Student: The target is bacterial photoactive yellow protein: MNDQQPTAEALESITRMNEQQLDSLPFGAIRLDANGTILSYNHAESQLTGRDPKSVIGKNFFTDVAPCTNVQGFAGRFREGMARKQLHAIFPYRFDFKMAPRDVSVTLFYSQQTDSAWVFVREEKR

The starting nanobody, numbered sequentially along its chain, is: QVQLVESGGGSVQAGGSLRLSCAASGKTSSIQIVGWFRQAPGKEREGVAALYIKIEYTYYADSVKGRFTVSLDNAKNTVYLQMNSLKPEDTALYYCAAVRRLIREPLDPSLYDYWGQGTQVTVSA

Here is the predicted structure of the unmutated complex.
């Protein structure tokens, strides 16, 4: 269980972090281009999913890396938000991991200030 | 260059509440994380809660989730630990600590650079 969600101001500050700072966050942070292509994939997300960041950069998050997210309630929210340049959606999601599926809190965020799109992933602990 | 001073400790009956304060002075604008730690006699220091100041993210030990809450008063450079539904096993010397970089393991005391002197919390049955 995440006990608190970041404000929009806090999310804006994350969009300005370099890769080393992103890799020091305790939760997943994935930067996407407008089409869902992965531009950045931090250490916490790598630990959660078991994926090497170098192996996923340049691939599409929704169609290639996490196809379970290619649904209206996830990829659809992203596409609609990017079309409007307004995106700050927070919702629960279940990633399907072998042996131990993980319940997470997903934040989709677009920053007009940095012209950047993000997926933040917080593991929900029982 | 950073000083931390805890206050608000004391004695309370089980089920009661206390609010601890961690007042920071000196070069406080560079602090990234404030953590709360506790140490009972004969035990190792353990992480209780942490606040990532800039991103407003809070992290709690399983043993205190739902009972303890961390908050920040920027104007006073003070971080609070609100402790509700206290149990005898919460009895310990409570410390606040700070670090000027982001860390992935916020409840690991070895990663924190600045420490307060501690404030005693005693919870009687």

Tutor: Every structure and every effect on binding discussed here is a computational prediction, not a measurement.

Student: What does I103S, in the binder's CDR3 loop, do?

Tutor: Predicted affinity is higher, so this variant becomes the reference, the design that new mutations are added to and compared with. Ile103 only grazes target Ser24, while serine lightly touches target Ser24 and Pro26. Next door, binder Arg104 gains a hydrogen bond to target His43. Removing a bulky side chain that contributes little may let the loop settle more closely.

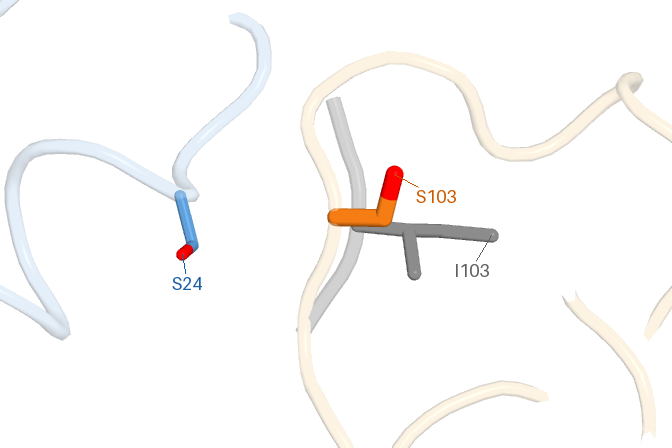
I103S beside target Ser24, with the old side chain in gray, the new one in orange and the target in blue. Throughout, dashed lines are the polar contacts of just the one model drawn; only those that persist from model to model count as bonds in the text.

Student: What about the neighboring mutation L102G?

Tutor: The calculation strongly disfavors it. Leu102 brushes target Met17, Gln21 and Ser24, whereas glycine reaches only Ser24, and the pose shifts. Despite some new contacts, binder Glu56 loses its hydrogen bond to target Thr7, and binder Arg104 loses its bond to the backbone of target Asp23. Leucine may help position the binder even through light contacts, and it stays.

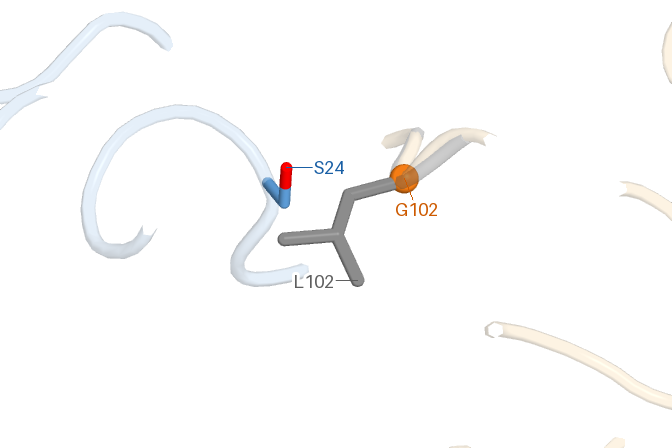
L102G near target Ser24, with the old binder laid onto the new pose.

Student: And Y52F in CDR2 together with L102A?

Tutor: Predicted affinity is far lower. In the reference, binder Tyr52 rests against target Pro26, and binder Leu102 makes the light contacts just described. The variant has no reliably modelled placement, so the loss of the tyrosine hydroxyl cannot be separated from the shortening of leucine.

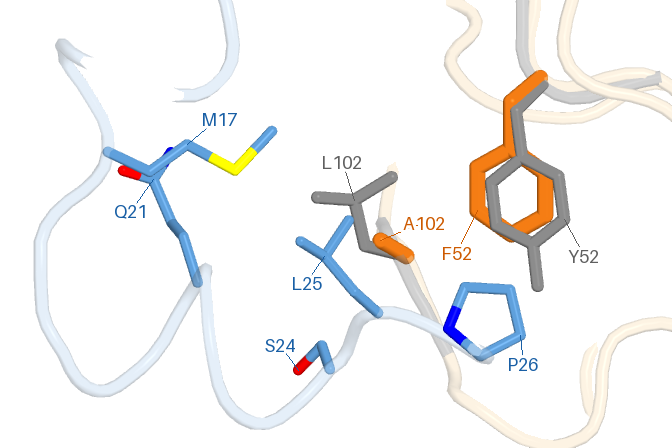
Y52F and L102A laid onto the earlier pose, with target Met17, Gln21, Ser24, Leu25 and Pro26.

Student: How does Y52T fare alone?

Tutor: Its predicted effect is strongly negative, and the binding arrangement becomes uncertain. Aromatic rings often stack well against proline, so a reasonable inference is that short, branched threonine cannot replace the broad face that Tyr52 offers target Pro26.

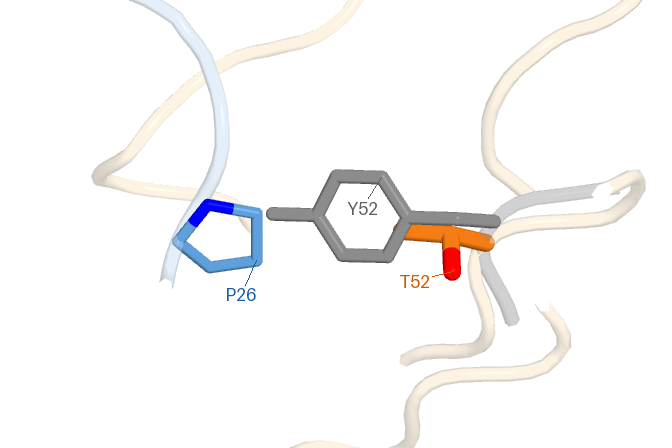
Y52T beside target Pro26.

Student: What happens with I55V, also in CDR2?

Tutor: It is favored by the calculation and joins I103S in the reference. Valine keeps isoleucine's hydrophobic contacts with target Ile14 and Phe27, while binder Glu56 gains packing against target Thr7. Being one carbon smaller, valine may fit the same patch while letting its neighbor come closer.

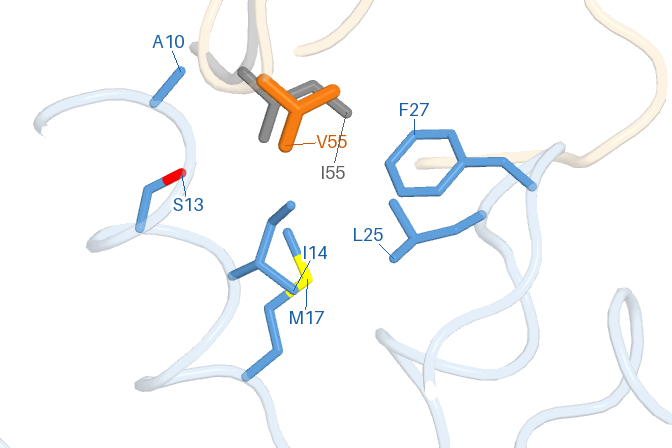
I55V among target Ala10, Ser13, Ile14, Met17, Leu25 and Phe27.

Student: Suppose K54R in CDR2 is combined with S103Y.

Tutor: Predicted affinity is about the same, so the reference stands. Binder Lys54 skims target Ala10 and Ser13, and arginine sits more firmly against Ser13. However, Tyr103 lacks the backbone hydrogen bond that binder Ser103 now makes with target Ser24. Binder Tyr59 also gains contact with target Pro26, while binder Val55 loses its packing with target Phe27. These gains and losses may cancel.

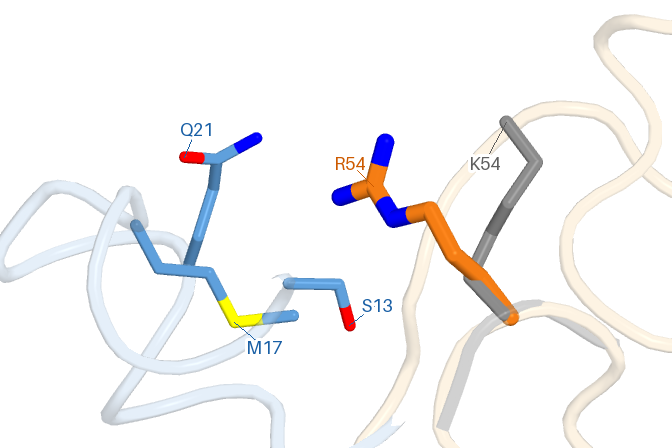
K54R with target Ser13, Met17 and Gln21.

Student: What about K54N with L102V?

Tutor: This pair is heavily disfavored by the calculation. In the current reference, binder Leu102 lies against target Met17 and Ser24, while binder Lys54 touches the target only lightly. The variant yields no dependable pose. Losing leucine's reach would fit the earlier results at 102, but K54N may contribute too.

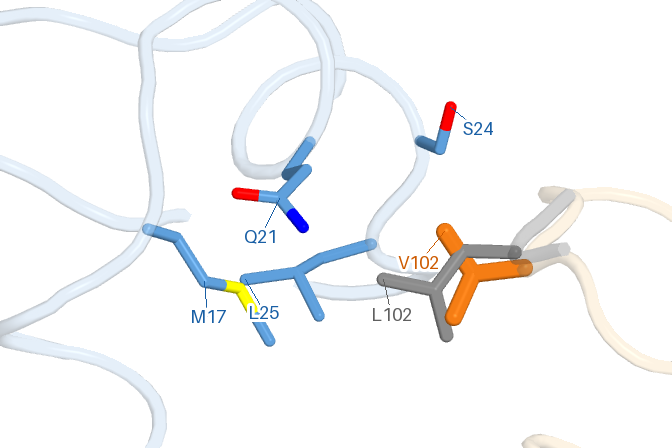
L102V with target Met17, Gln21, Ser24 and Leu25.

Student: What does Y57Q do in CDR2?

Tutor: It makes predicted affinity much lower. Tyr57 lies across target Pro26, Phe27 and Arg122. Glutamine keeps the Phe27 contact and hydrogen bonds to Arg122, but gives up Pro26. Binder Leu102 also loses its packing with target Met17, and binder Arg104 its backbone bond to target Ser24. The new hydrogen bond apparently cannot make up for the ring.

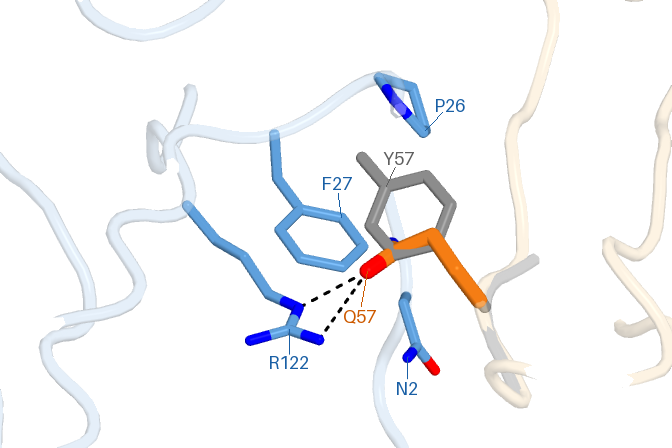
Y57Q with target Asn2, Pro26, Phe27 and Arg122.

Student: And a negative charge there, with Y57D?

Tutor: The predicted effect is sharply negative, with no trustworthy pose to inspect. Aspartate could in principle pair with target Arg122, but it is short and costly to bury, which probably suits the nonpolar surfaces of target Pro26 and Phe27 poorly.

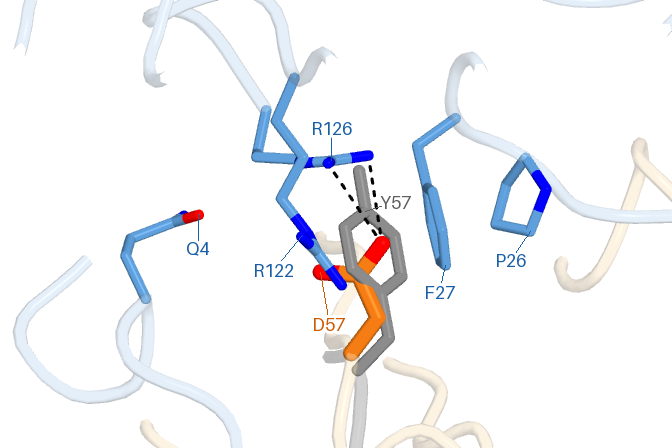
Y57D with target Gln4, Pro26, Phe27, Arg122 and Arg126.

Student: How about a small nonpolar side chain, with Y57A?

Tutor: Here too, predicted affinity is far lower. Alanine still meets target Phe27 but loses Pro26 and Arg122, and binder Arg104 loses its packing with target Leu25. Nonpolar character alone seems insufficient without the size to span this patch.

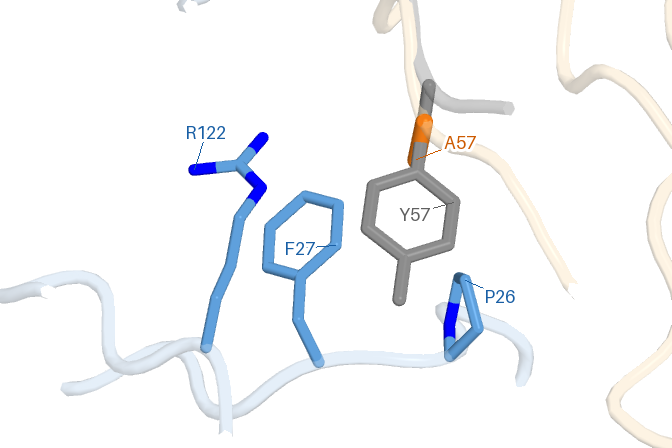
Y57A with target Pro26, Phe27 and Arg122.

Student: What comes of E56P, one position earlier in CDR2?

Tutor: It is strongly disfavored by the calculation. Glu56 hydrogen bonds to both the backbone and side chain of target Thr7, and nestles against that residue and target Ala10. The variant cannot be placed with confidence, but proline's side chain cannot form those bonds, and its ring may also distort the loop.

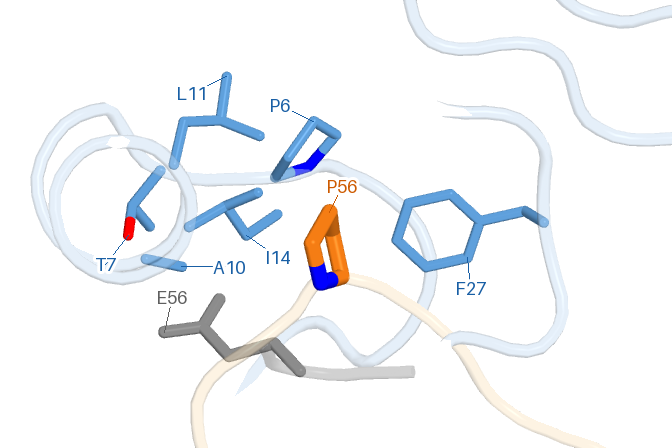
E56P with target Pro6, Thr7, Ala10, Leu11, Ile14 and Phe27.

Student: And E56L together with Y57W?

Tutor: The pair has a large negative predicted effect, and its pose is unresolved. Leucine cannot reproduce glutamate's bonds to target Thr7, and tryptophan may be too bulky for tyrosine's place by target Pro26 and Phe27. Either or both could be responsible, so tryptophan alone remains an open question.

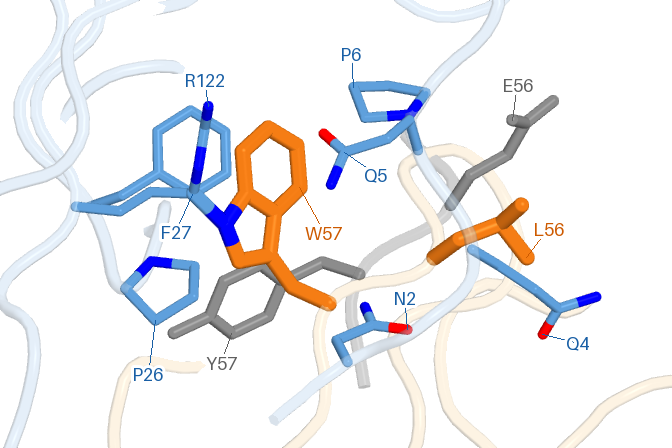
E56L and Y57W with target residues including Pro6, Pro26, Phe27 and Arg122.

Student: What does Y57F do?

Tutor: Its predicted effect is roughly neutral, and the reference keeps tyrosine. Phenylalanine preserves the contacts with target Pro26, Phe27 and Arg122. Set beside glutamine, aspartate and alanine, this suggests that the aromatic ring does the work and the hydroxyl adds little.

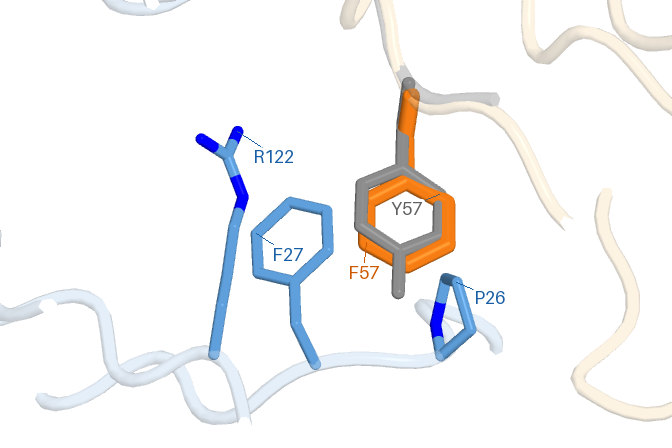
Y57F with target Pro26, Phe27 and Arg122.

Student: Back in CDR3, how does S103V compare?

Tutor: Predicted affinity is lower. Valine only brushes target Ser24, and the backbone hydrogen bonds to that residue from binder positions 103 and 104 both disappear, although binder Thr58 gains contact with target Asn2. Like the original isoleucine, valine branches right next to the backbone, which may hinder this close approach. Tyrosine, tolerated alongside K54R, branches farther out.

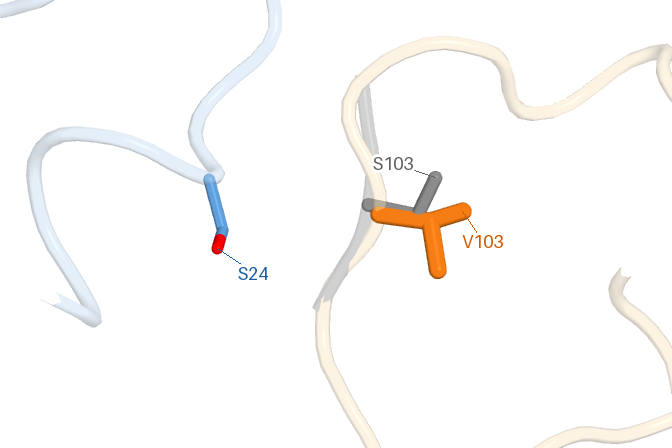
S103V beside target Ser24.

Student: What about V55T combined with Y57Q?

Tutor: The calculation disfavors it by a wide margin and gives no convincing pose. Threonine brings a hydroxyl to where valine meets hydrophobic target Ile14 and Phe27, which could be costly. But Y57Q alone already has a strongly negative predicted effect, so the share due to V55T is unknown.

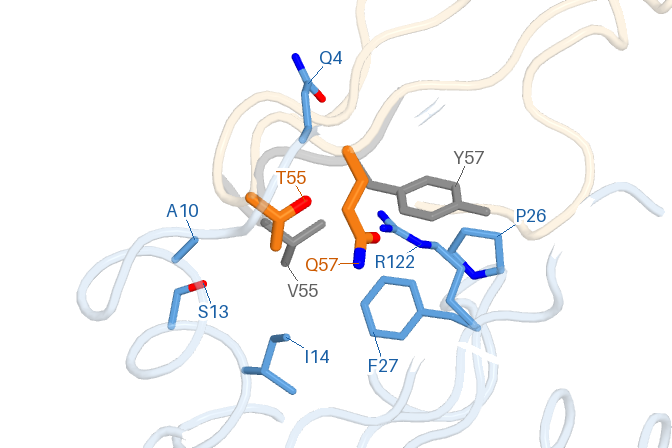
V55T and Y57Q laid onto the earlier pose, with target residues including Ile14, Pro26, Phe27 and Arg122.

Student: How about Y59L in CDR2 with P106G in CDR3?

Tutor: The predicted effect is positive, and both mutations enter the reference. Neither Tyr59 nor Pro106 contacts the target consistently. Afterward, Leu59 just reaches target Pro26, and Gly106 still makes no lasting contact. Binder Leu102 and Arg104 even lose packing with target Met17 and Leu25, respectively. The contacts do not explain this gain, and neither mutation can be credited alone.

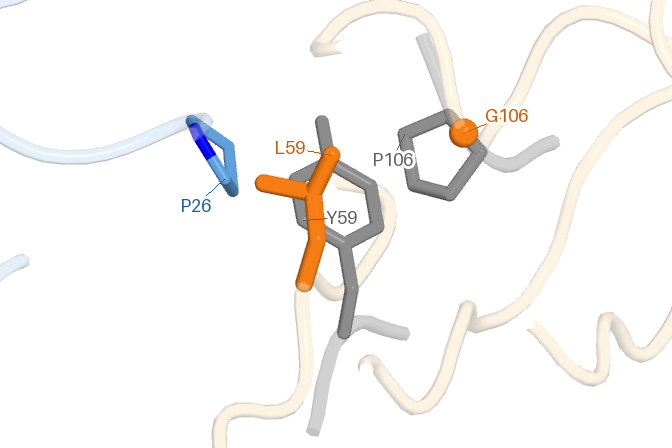
Y59L and P106G, shown with target Pro26.

Student: What does E56G do to this reference?

Tutor: Predicted affinity is much lower, so glutamate stays. Glycine loses the hydrogen bonds and packing with target Thr7 and keeps only a faint contact with target Ala10. Binder Arg104 regains target Leu25, evidently without compensating. Together with E56P, this points to glutamate as an anchor, though glycine's flexibility may also matter.

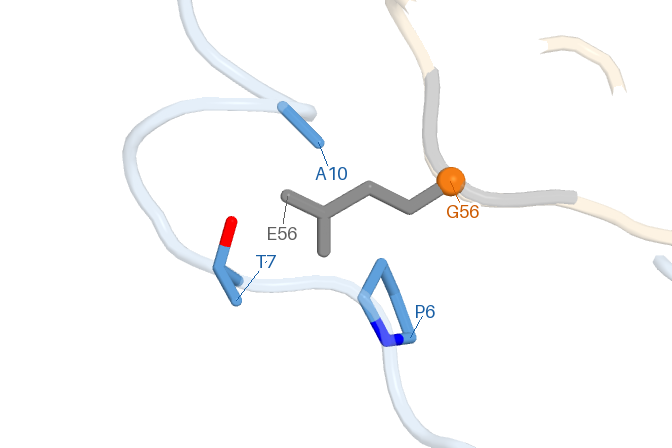
E56G with target Pro6, Thr7 and Ala10.

Student: Which design comes out best overall?

Tutor: The one carrying I55V, Y59L, I103S and P106G. Its predicted affinity is far higher than the starting nanobody's, and its interface is modelled with confidence. Its sequence is: QVQLVESGGGSVQAGGSLRLSCAASGKTSSIQIVGWFRQAPGKEREGVAALYIKVEYTLYADSVKGRFTVSLDNAKNTVYLQMNSLKPEDTALYYCAAVRRLSREGLDPSLYDYWGQGTQVTVSA

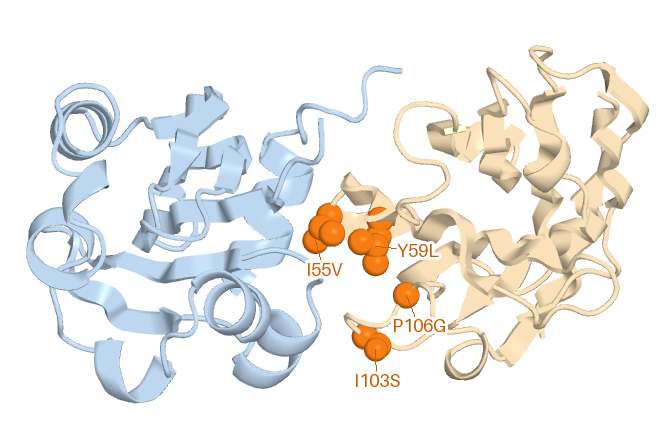
The final complex, with the target in pale blue, the binder in pale orange and the side chains that differ from the start as orange spheres.

Student: So what does this target want from a binder?

Tutor: In CDR2, the predictions favor nonpolar packing beside a polar anchor. That means tyrosine at 52 against target Pro26, a compact hydrophobic valine at 55 against target Ile14, Leu25 and Phe27, and tyrosine or phenylalanine at 57 across target Pro26, Phe27 and Arg122. Glutamate at 56 supplies the hydrogen bonds to target Thr7.

In CDR3, they favor leucine at 102 against target Gln21 and Ser24, and serine at 103. Binder Arg104 hydrogen bonds to target His43 and to the backbones of target Asp23 and Ser24, although no variant tests replacing it. Binder Leu59 and Gly106 are favored as a pair, for reasons that remain unclear.

The predictions argue against shortening binder Leu102, removing the rings at 52 or 57, giving up the hydrogen bonds at 56, or placing valine or isoleucine at 103.